Interviewer: The target is a DinB-like domain-containing protein from Planctomycetota.

Target sequence: MAGMSTYTAQIAAYEAGAAILQHAVSGLSSEQLNARVAPGMWSIQEVMVHLLDSDLASTHRMRRIVAEELPLLIAYDEDAFIAKLPACQLDLAGALELFAVNRRFTAQWLRTLSDDAFAREGIHTQRGKVSLLFIVEAYSRHVDHHMKFVDGKRAALLGR

Starting minibinder: QEAIDEQNIAGAEEILAALKNGKEKEDEDSDADDDAEEKKRRKKKRKRRRKKTIPVLEKYLVWLRRRLRRLRRARGGAAAA

Computed backbone of the complex, before any changes:
């Protein structure tokens, strides 16, 4: 029969994250998107750029897990990215487009893999041994995690 | 493959040294938006991950060094085969 992955639902959940981001920024001005609603909180634009950065790192790791044997997956320095790569003047529409295309391409690629590929592993410098499936599921949850706080930021910006 | 394994050995050695010195950087998926309770939970999780990750990296280094020796022997023995 056709080579349908056991992990069709997990791949679909992963791909769906792009539409969530588009909805999260809808109806807001650039000033609202870059506003920090309280001291120490990220703006919505900072959250979106952060999600892009973490996604680009994670999709490269997925490719390496399949292409290499037990690759070393070095954690990127999130603090340095936040501190030295300010989001406020970046093209948010471009960032969301890149996120969406990257997720769509990656989901399509994941659907071509045999089920055995999802058990392949790499060694993450902060998490230890991680499988391809773990990374797919973790990055679906990563979007959901940030959306909990984005909803609160939207409420504050749009009308209290 | 040999060059990749040499790079992975050097990288794993550097990270292992940093973990043993307690100089591990913040978890890469930490978030400024997390409230105090979530930050506390992540700090506990980070400590647990460090304890588990050190022996994983030690075993990985053993595995990498064995694979590198195997690759070098295969290269040196190719003319004999």
């Amino acid at each position: 029969m056709a080579g349908m992955s056991t992990y069709t639902a997990q791949i679909a959940a992963y791909e769906a994250g792009a539409a969530i981001l588009q909805h999260a920024v809808s109806g807001l001005s650039s000033e609202q998107l870059n506003a920090r609603v309280a001291p120490g909180m990220w703006s919505i634009q900072e959250v979106m750029v952060h999600l892009l950065d973490s996604d680009l790192a994670s999709t490269h790791r997925m490719r390496r897990i399949v292409a290499e044997e037990l690759p070393l997956l070095i954690a990127y320095d999130e603090d340095a990215f936040i501190a030295k790569l300010p989001a406020c003047q970046l093209d948010l529409a471009g960032a969301l487009e890149l996120f969406a295309v990257n997720r769509r391409f990656t989901a399509q690629w994941l659907r071509t893999l045999s089920d055995d590929a999802f058990a392949r592993e790499g060694i993450h410098t902060q998490r230890g041994k991680v499988s391809l499936l773990f990374i797919v599921e973790a990055y679906s949850r990563h979007v959901d995690h940030h959306m909990k706080f984005v909803d609160g930021k939207r409420a504050a910006l749009l009308g209290r | 493959q040999e060059a990749i394994d040499e790079q992975n050995i050097a990288g794993a050695e550097e990270i292992l040294a940093a973990l043993k010195n307690g100089k591990e950087k913040e978890d890469e998926d930490s978030d400024a938006d997390d409230d105090a309770e979530e930050k506390k939970r992540r700090k506990k999780k980070r400590k647990r991950r460090r304890k588990k990750t050190i022996p994983v990296l030690e075993k990985y280094l053993v595995w990498l060094r064995r694979r590198l020796r195997r690759l070098r022997r295969a290269r040196g023995g190719a003319a004999a085969a």

Designer: All structures and binding effects discussed here are predicted by computer rather than measured in a laboratory.

Interviewer: How does a binder carrying D27L, S30R, K52R and T53M fare?

Designer: It is expected to enhance affinity and becomes the current lead. In the binder's loop, Leu27 rests against target Ala75 and Asp77, while Arg30 adds a salt bridge to target Asp79. In its second helix, Met53 lies along target Thr125, Gln126 and Gly128, which threonine only grazed. Arg52 makes no lasting contact. Longer side chains probably fill gaps, though no mutation can take sole credit.

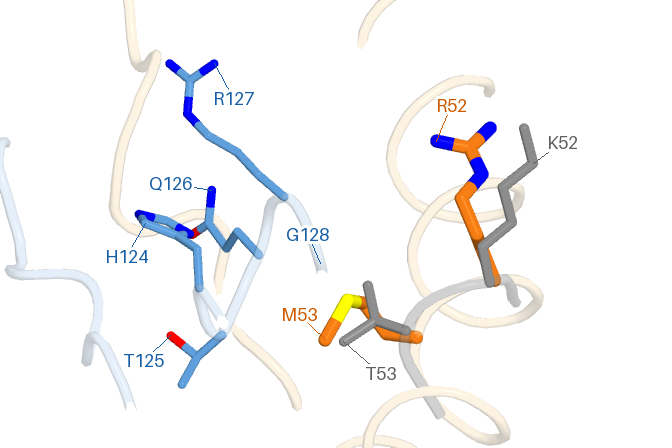
T53M and K52R near target His124 to Gly128, with old side chains gray, new ones orange and target residues blue. Throughout, dashed lines are the polar contacts of just the one model drawn; the text follows the consensus of the predictions, so the two can differ.

Interviewer: What about L27M, A32M, L57V and R67Q?

Designer: These are expected to hurt. Binder Met27 keeps similar packing but lacks leucine's backbone hydrogen bonds to target Glu78 and Gln126. Position 32 loses touch with target Trp42, and Val57 has no steady partner. Neutral Gln67 gives up the salt bridge to target Glu69, another plausible cost.

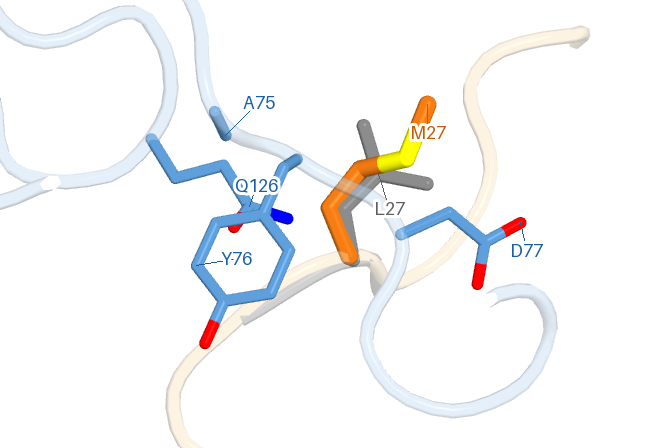
L27M beside target Ala75, Tyr76, Asp77 and Gln126.

Interviewer: And I15S, K25E, E28K and L57I?

Designer: The mutant underperforms in silico. Binder Glu28 anchors the loop through a salt bridge to target Arg61 and hydrogen bonds to target His124 and the Tyr76 backbone. Lysine loses them all, presumably because a positive charge is a poor match for arginine. Binder Glu25 also forfeits a salt bridge to target Asp77, while positions 15 and 57 change little.

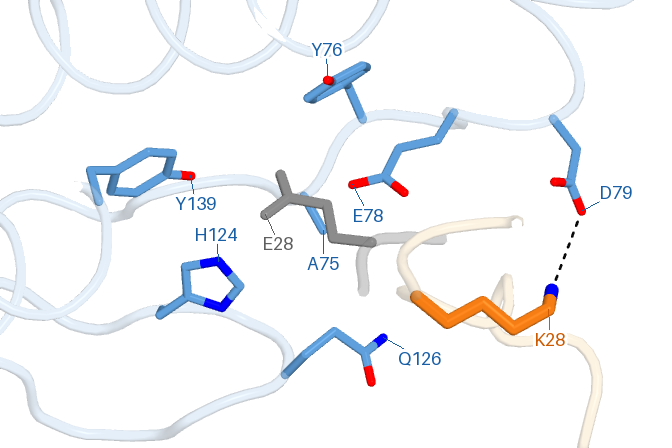
E28K with target Ala75, Tyr76, Glu78, His124 and nearby residues.

Interviewer: What happens with E24D, E26D and D31S?

Designer: This trio is expected to help, and it becomes the current lead. None of the new loop residues holds a steady contact, and Ser31 drops a hydrogen bond to target His145. Elsewhere, binder Arg49 gains a hydrogen bond to target Gln126, but other bonds disappear. The contacts don't clearly explain the gain.

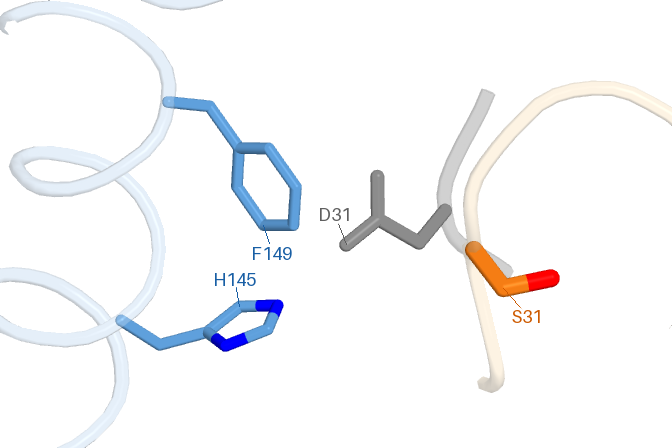
D31S near target His145 and Phe149.

Interviewer: Suppose we add G11D, E28K and D29E?

Designer: Affinity is expected to drop. Asp11, in the binder's first helix, reaches target Ile74, while Glu29 finds no partner. Binder Lys28 pairs with target Glu78, but that seems a poor trade for glutamate's bonds to target Arg61, Tyr76 and His124.

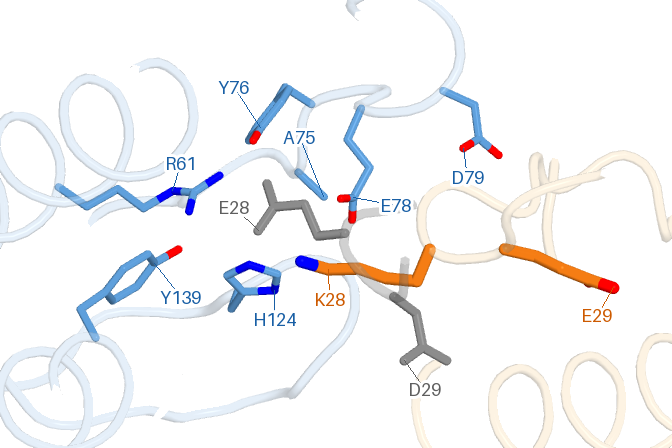
E28K and D29E with target Arg61, Tyr76, Glu78, His124 and their neighbours.

Interviewer: How about L27D, R30S, K45R and M53T?

Designer: They are expected to hurt badly. Three restore starting residues. Binder Asp27 loses leucine's packing, Ser30 loses the salt bridge to target Asp79, and Thr53 swaps methionine's broad contact for a hydrogen bond to the target's Gln126 backbone. Arg45 stays clear of the interface. Small polar residues apparently cannot replace the longer ones.

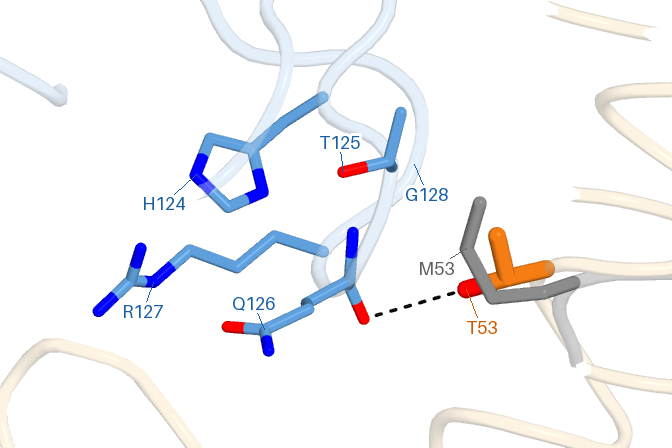
M53T against target His124 to Gly128.

Interviewer: What do E28A, R52K and Y60F do?

Designer: They are expected to reduce affinity sharply. Binder Ala28 has no carboxylate to hold the anchor, and Lys52 loses arginine's hydrogen bond to the target's Gln126 backbone. In the second helix, Phe60 still packs against target Leu70, Leu72 and Ile123, but lacks the hydroxyl that bonded to the backbone of both leucines. Any of these losses could contribute.

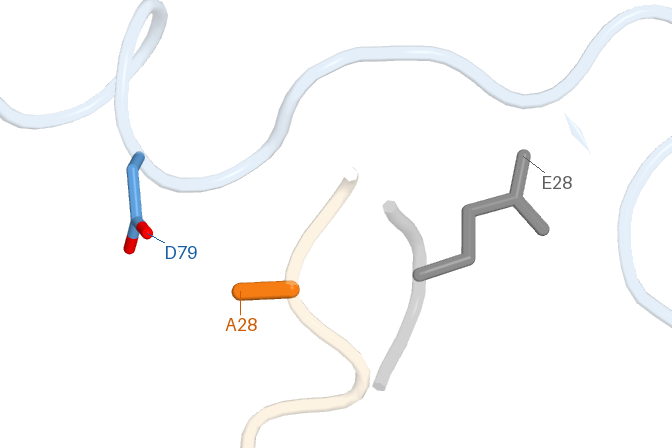
E28A and target Asp79, with the old binder laid onto the new pose.

Interviewer: And K25R, L27I, E28R and R67L?

Designer: This mutant underperforms severely in silico, and the binder shifts on the target. Its Arg28 leaves the anchoring site and merely brushes target Pro39 and Gly40. Binder Ile27 retains only target Gln126, and Leu67 loses the bonds to target Glu69. A new salt bridge from binder Arg25 to target Asp77 appears insufficient to compensate.

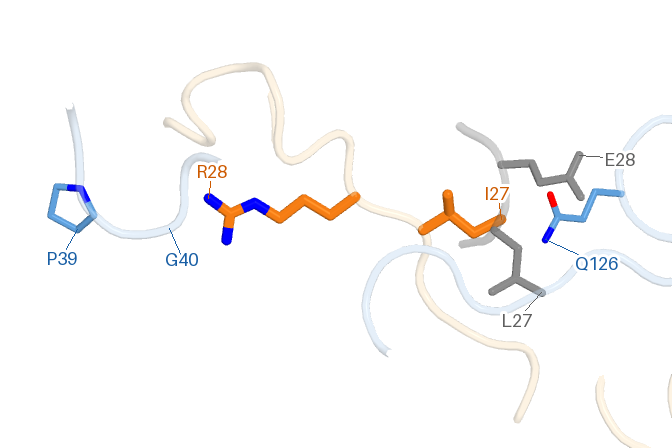
E28R and L27I with target Pro39, Gly40 and Gln126, the old binder laid onto the new pose.

Interviewer: Where do A12V, L27P, D29T and Y60E leave us?

Designer: With a large expected loss of affinity. No reliable pose emerges, so the new contacts are unknown. Binder Glu60 would put a charge where tyrosine meets the target's hydrophobic Leu70, Leu72 and Ile123. Pro27 would restrict the loop and remove a backbone hydrogen bond donor.

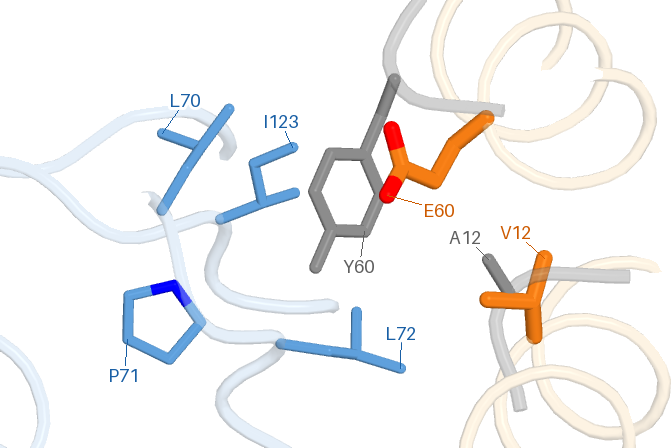
Y60E and A12V with target Leu70, Pro71, Leu72 and Ile123.

Interviewer: What about E28D, D33M and M53T?

Designer: In silico, the mutant underperforms by a wide margin. Binder Asp28 preserves the bonds to target Arg61, Tyr76 and His124, though not the packing against Glu78. Met33 has no steady contact. Binder Thr53 again gives up methionine's packing, which makes it a likely contributor.

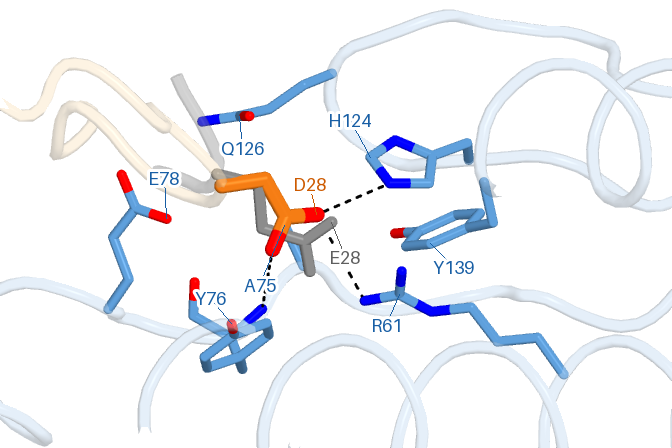
E28D among target Arg61, Tyr76, Glu78, His124 and nearby residues.

Interviewer: How do D29K, R49H and M53Y compare with the current lead?

Designer: They are expected to hurt considerably. Binder Lys29 gains a salt bridge to target Asp79, and Tyr53 bonds to the backbone of target His124 and Thr125. However, binder residues 49, 52 and 53 all lose their hold on target Gln126, and binder Arg30 ends up near the like-charged target Arg127. A rigid ring may fit this stretch less well than flexible methionine.

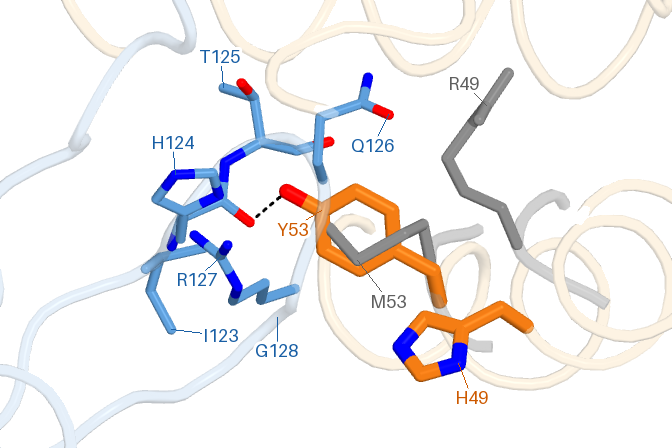
M53Y and R49H along target Ile123 to Gly128.

Interviewer: And I15S, E28A, R30G and Y60E?

Designer: A steep fall in affinity is expected, and the binder cannot be placed with confidence. The mutations remove the side chains facing target Thr125, Arg61, Asp79 and the Leu70 patch. Losing so many supports together may be too much.

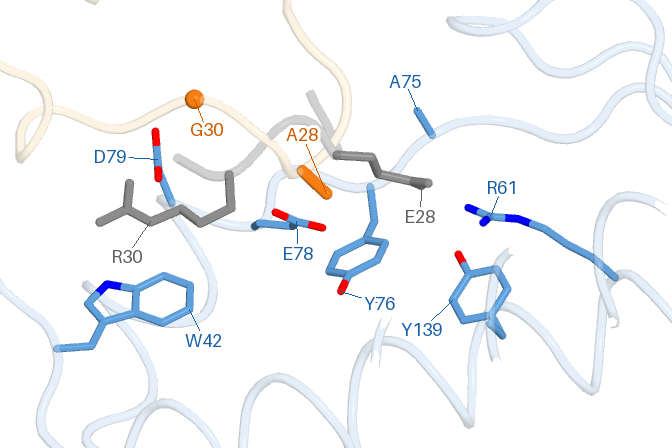
E28A and R30G near target Trp42, Arg61 and Asp79, with the mutant laid onto the earlier design's pose.

Interviewer: What comes of A12N, L27Y and Y60S?

Designer: The mutant underperforms heavily in silico, again without a dependable pose. Binder Ser60 keeps a hydroxyl but is presumably too short to reproduce tyrosine's bonds or packing. Asn12 and the bulkier Tyr27 could also contribute.

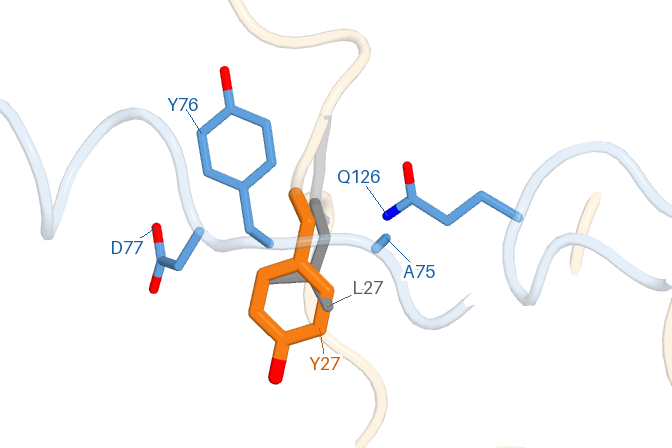
L27Y with target Ala75, Tyr76, Asp77 and Gln126.

Interviewer: How about A12G, E28D and R30A?

Designer: These are expected to reduce affinity. Binder Gly12, like alanine, only skims target Leu72, and glycine tends to weaken a helix. Binder Asp28 retains the main anchoring bonds but sits near the target's negative Glu78. Binder Ala30 keeps the backbone hydrogen bond to that residue, yet loses the salt bridge to target Asp79, possibly part of the cost.

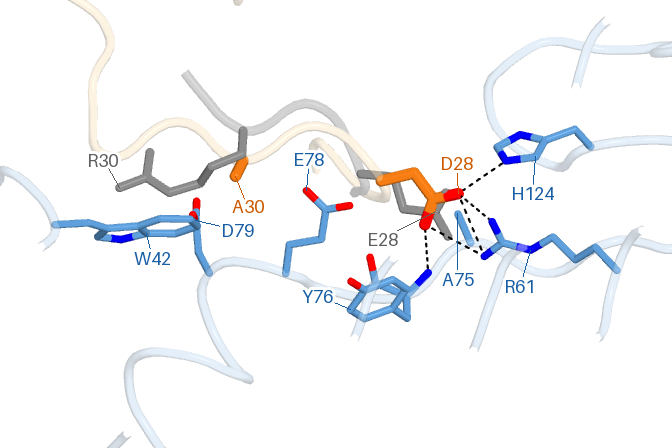
E28D and R30A with target Trp42, Arg61, Glu78, Asp79 and their neighbours.

Interviewer: What about K25Y, E28L, R30G and Y60M?

Designer: They are expected to hurt greatly, and the pose is too uncertain to read contacts from. Binder Leu28 and Met60 offer hydrophobic bulk without the polar groups of glutamate and tyrosine, while Gly30 cannot pair with target Asp79. Bulk alone probably cannot replace those bonds.

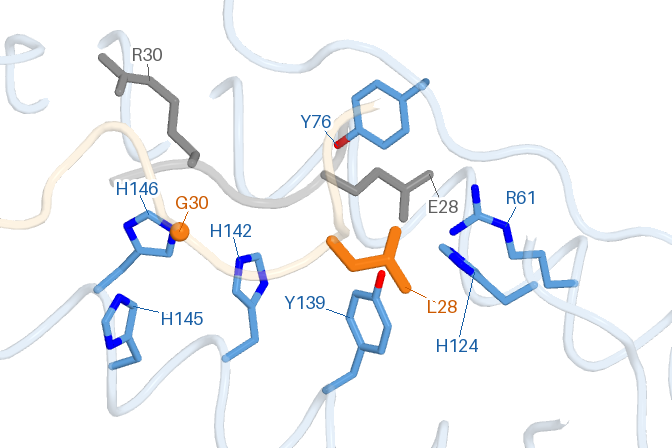
E28L and R30G with target Arg61, Tyr76, His124, Tyr139, His142, His145 and His146.

Interviewer: And G11A, L19Y and A32W?

Designer: This mutant outperforms the current lead in silico and replaces it. Binder Ala32 had no steady contact, whereas tryptophan nestles against target His124, Arg127, Phe134, Ala138 and Tyr139, a largely aromatic surface suited to a broad ring. In the first helix, Tyr19 adds a hydrogen bond to the target's Thr125 backbone, and Ala11 lightly touches target Leu72 and Ile74. Trp32 looks the likeliest contributor, but its effect is not isolated.

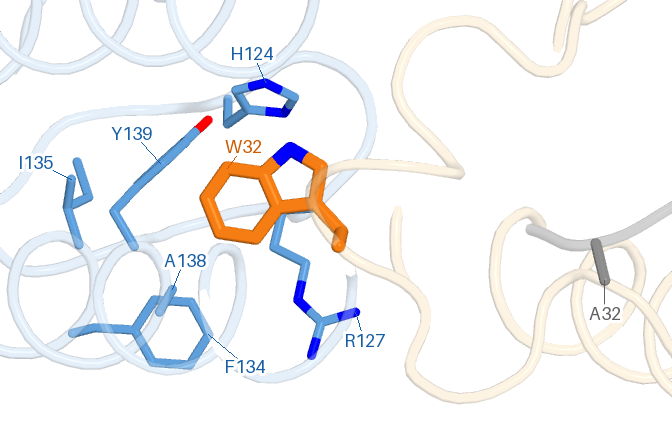
A32W with target His124, Arg127, Phe134, Ile135, Ala138 and Tyr139, the old binder laid onto the new pose.

Interviewer: Which design is best overall?

Designer: That one, which far outperforms the start in silico and has a confidently predicted interface. It carries G11A, L19Y, E24D, E26D, D27L, S30R, D31S, A32W, K52R and T53M.

Final sequence: QEAIDEQNIAAAEEILAAYKNGKDKDLEDRSWDDDAEEKKRRKKKRKRRRKRMIPVLEKYLVWLRRRLRRLRRARGGAAAA

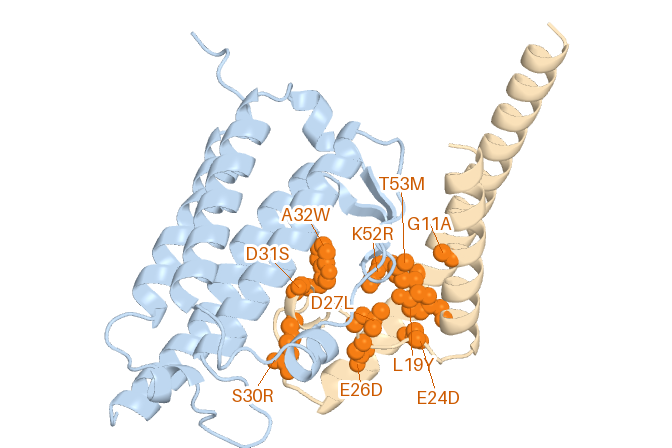
The final complex, with the target pale blue, the binder pale orange and side chains that differ from the start as orange spheres.

Interviewer: So what does this target want from a binder?

Designer: The predictions favor a loop that combines matched charges with hydrophobic packing. Binder Glu28 pairs with target Arg61 and bonds to Tyr76 and His124. Around it, binder Leu27 covers target Ala75 and Asp77, Arg30 reaches target Asp79, and Trp32 occupies the surface near target Phe134 and Tyr139.

On the second helix, they favor flexible Met53 along target Thr125 to Gly128, and Tyr60, with both ring and hydroxyl, at target Leu70 and Leu72. Binder Arg67 supplies a positive partner for target Glu69, while Tyr19 on the first helix bonds to target Thr125.

Because the mutations come in groups, individual roles remain inferences. Still, every mutant that replaces binder Leu27, Glu28, Arg30, Met53 or Tyr60 underperforms in silico. The predictions argue especially against removing or reversing the charge at 28, putting threonine or tyrosine at 53, and giving up the tyrosine at 60.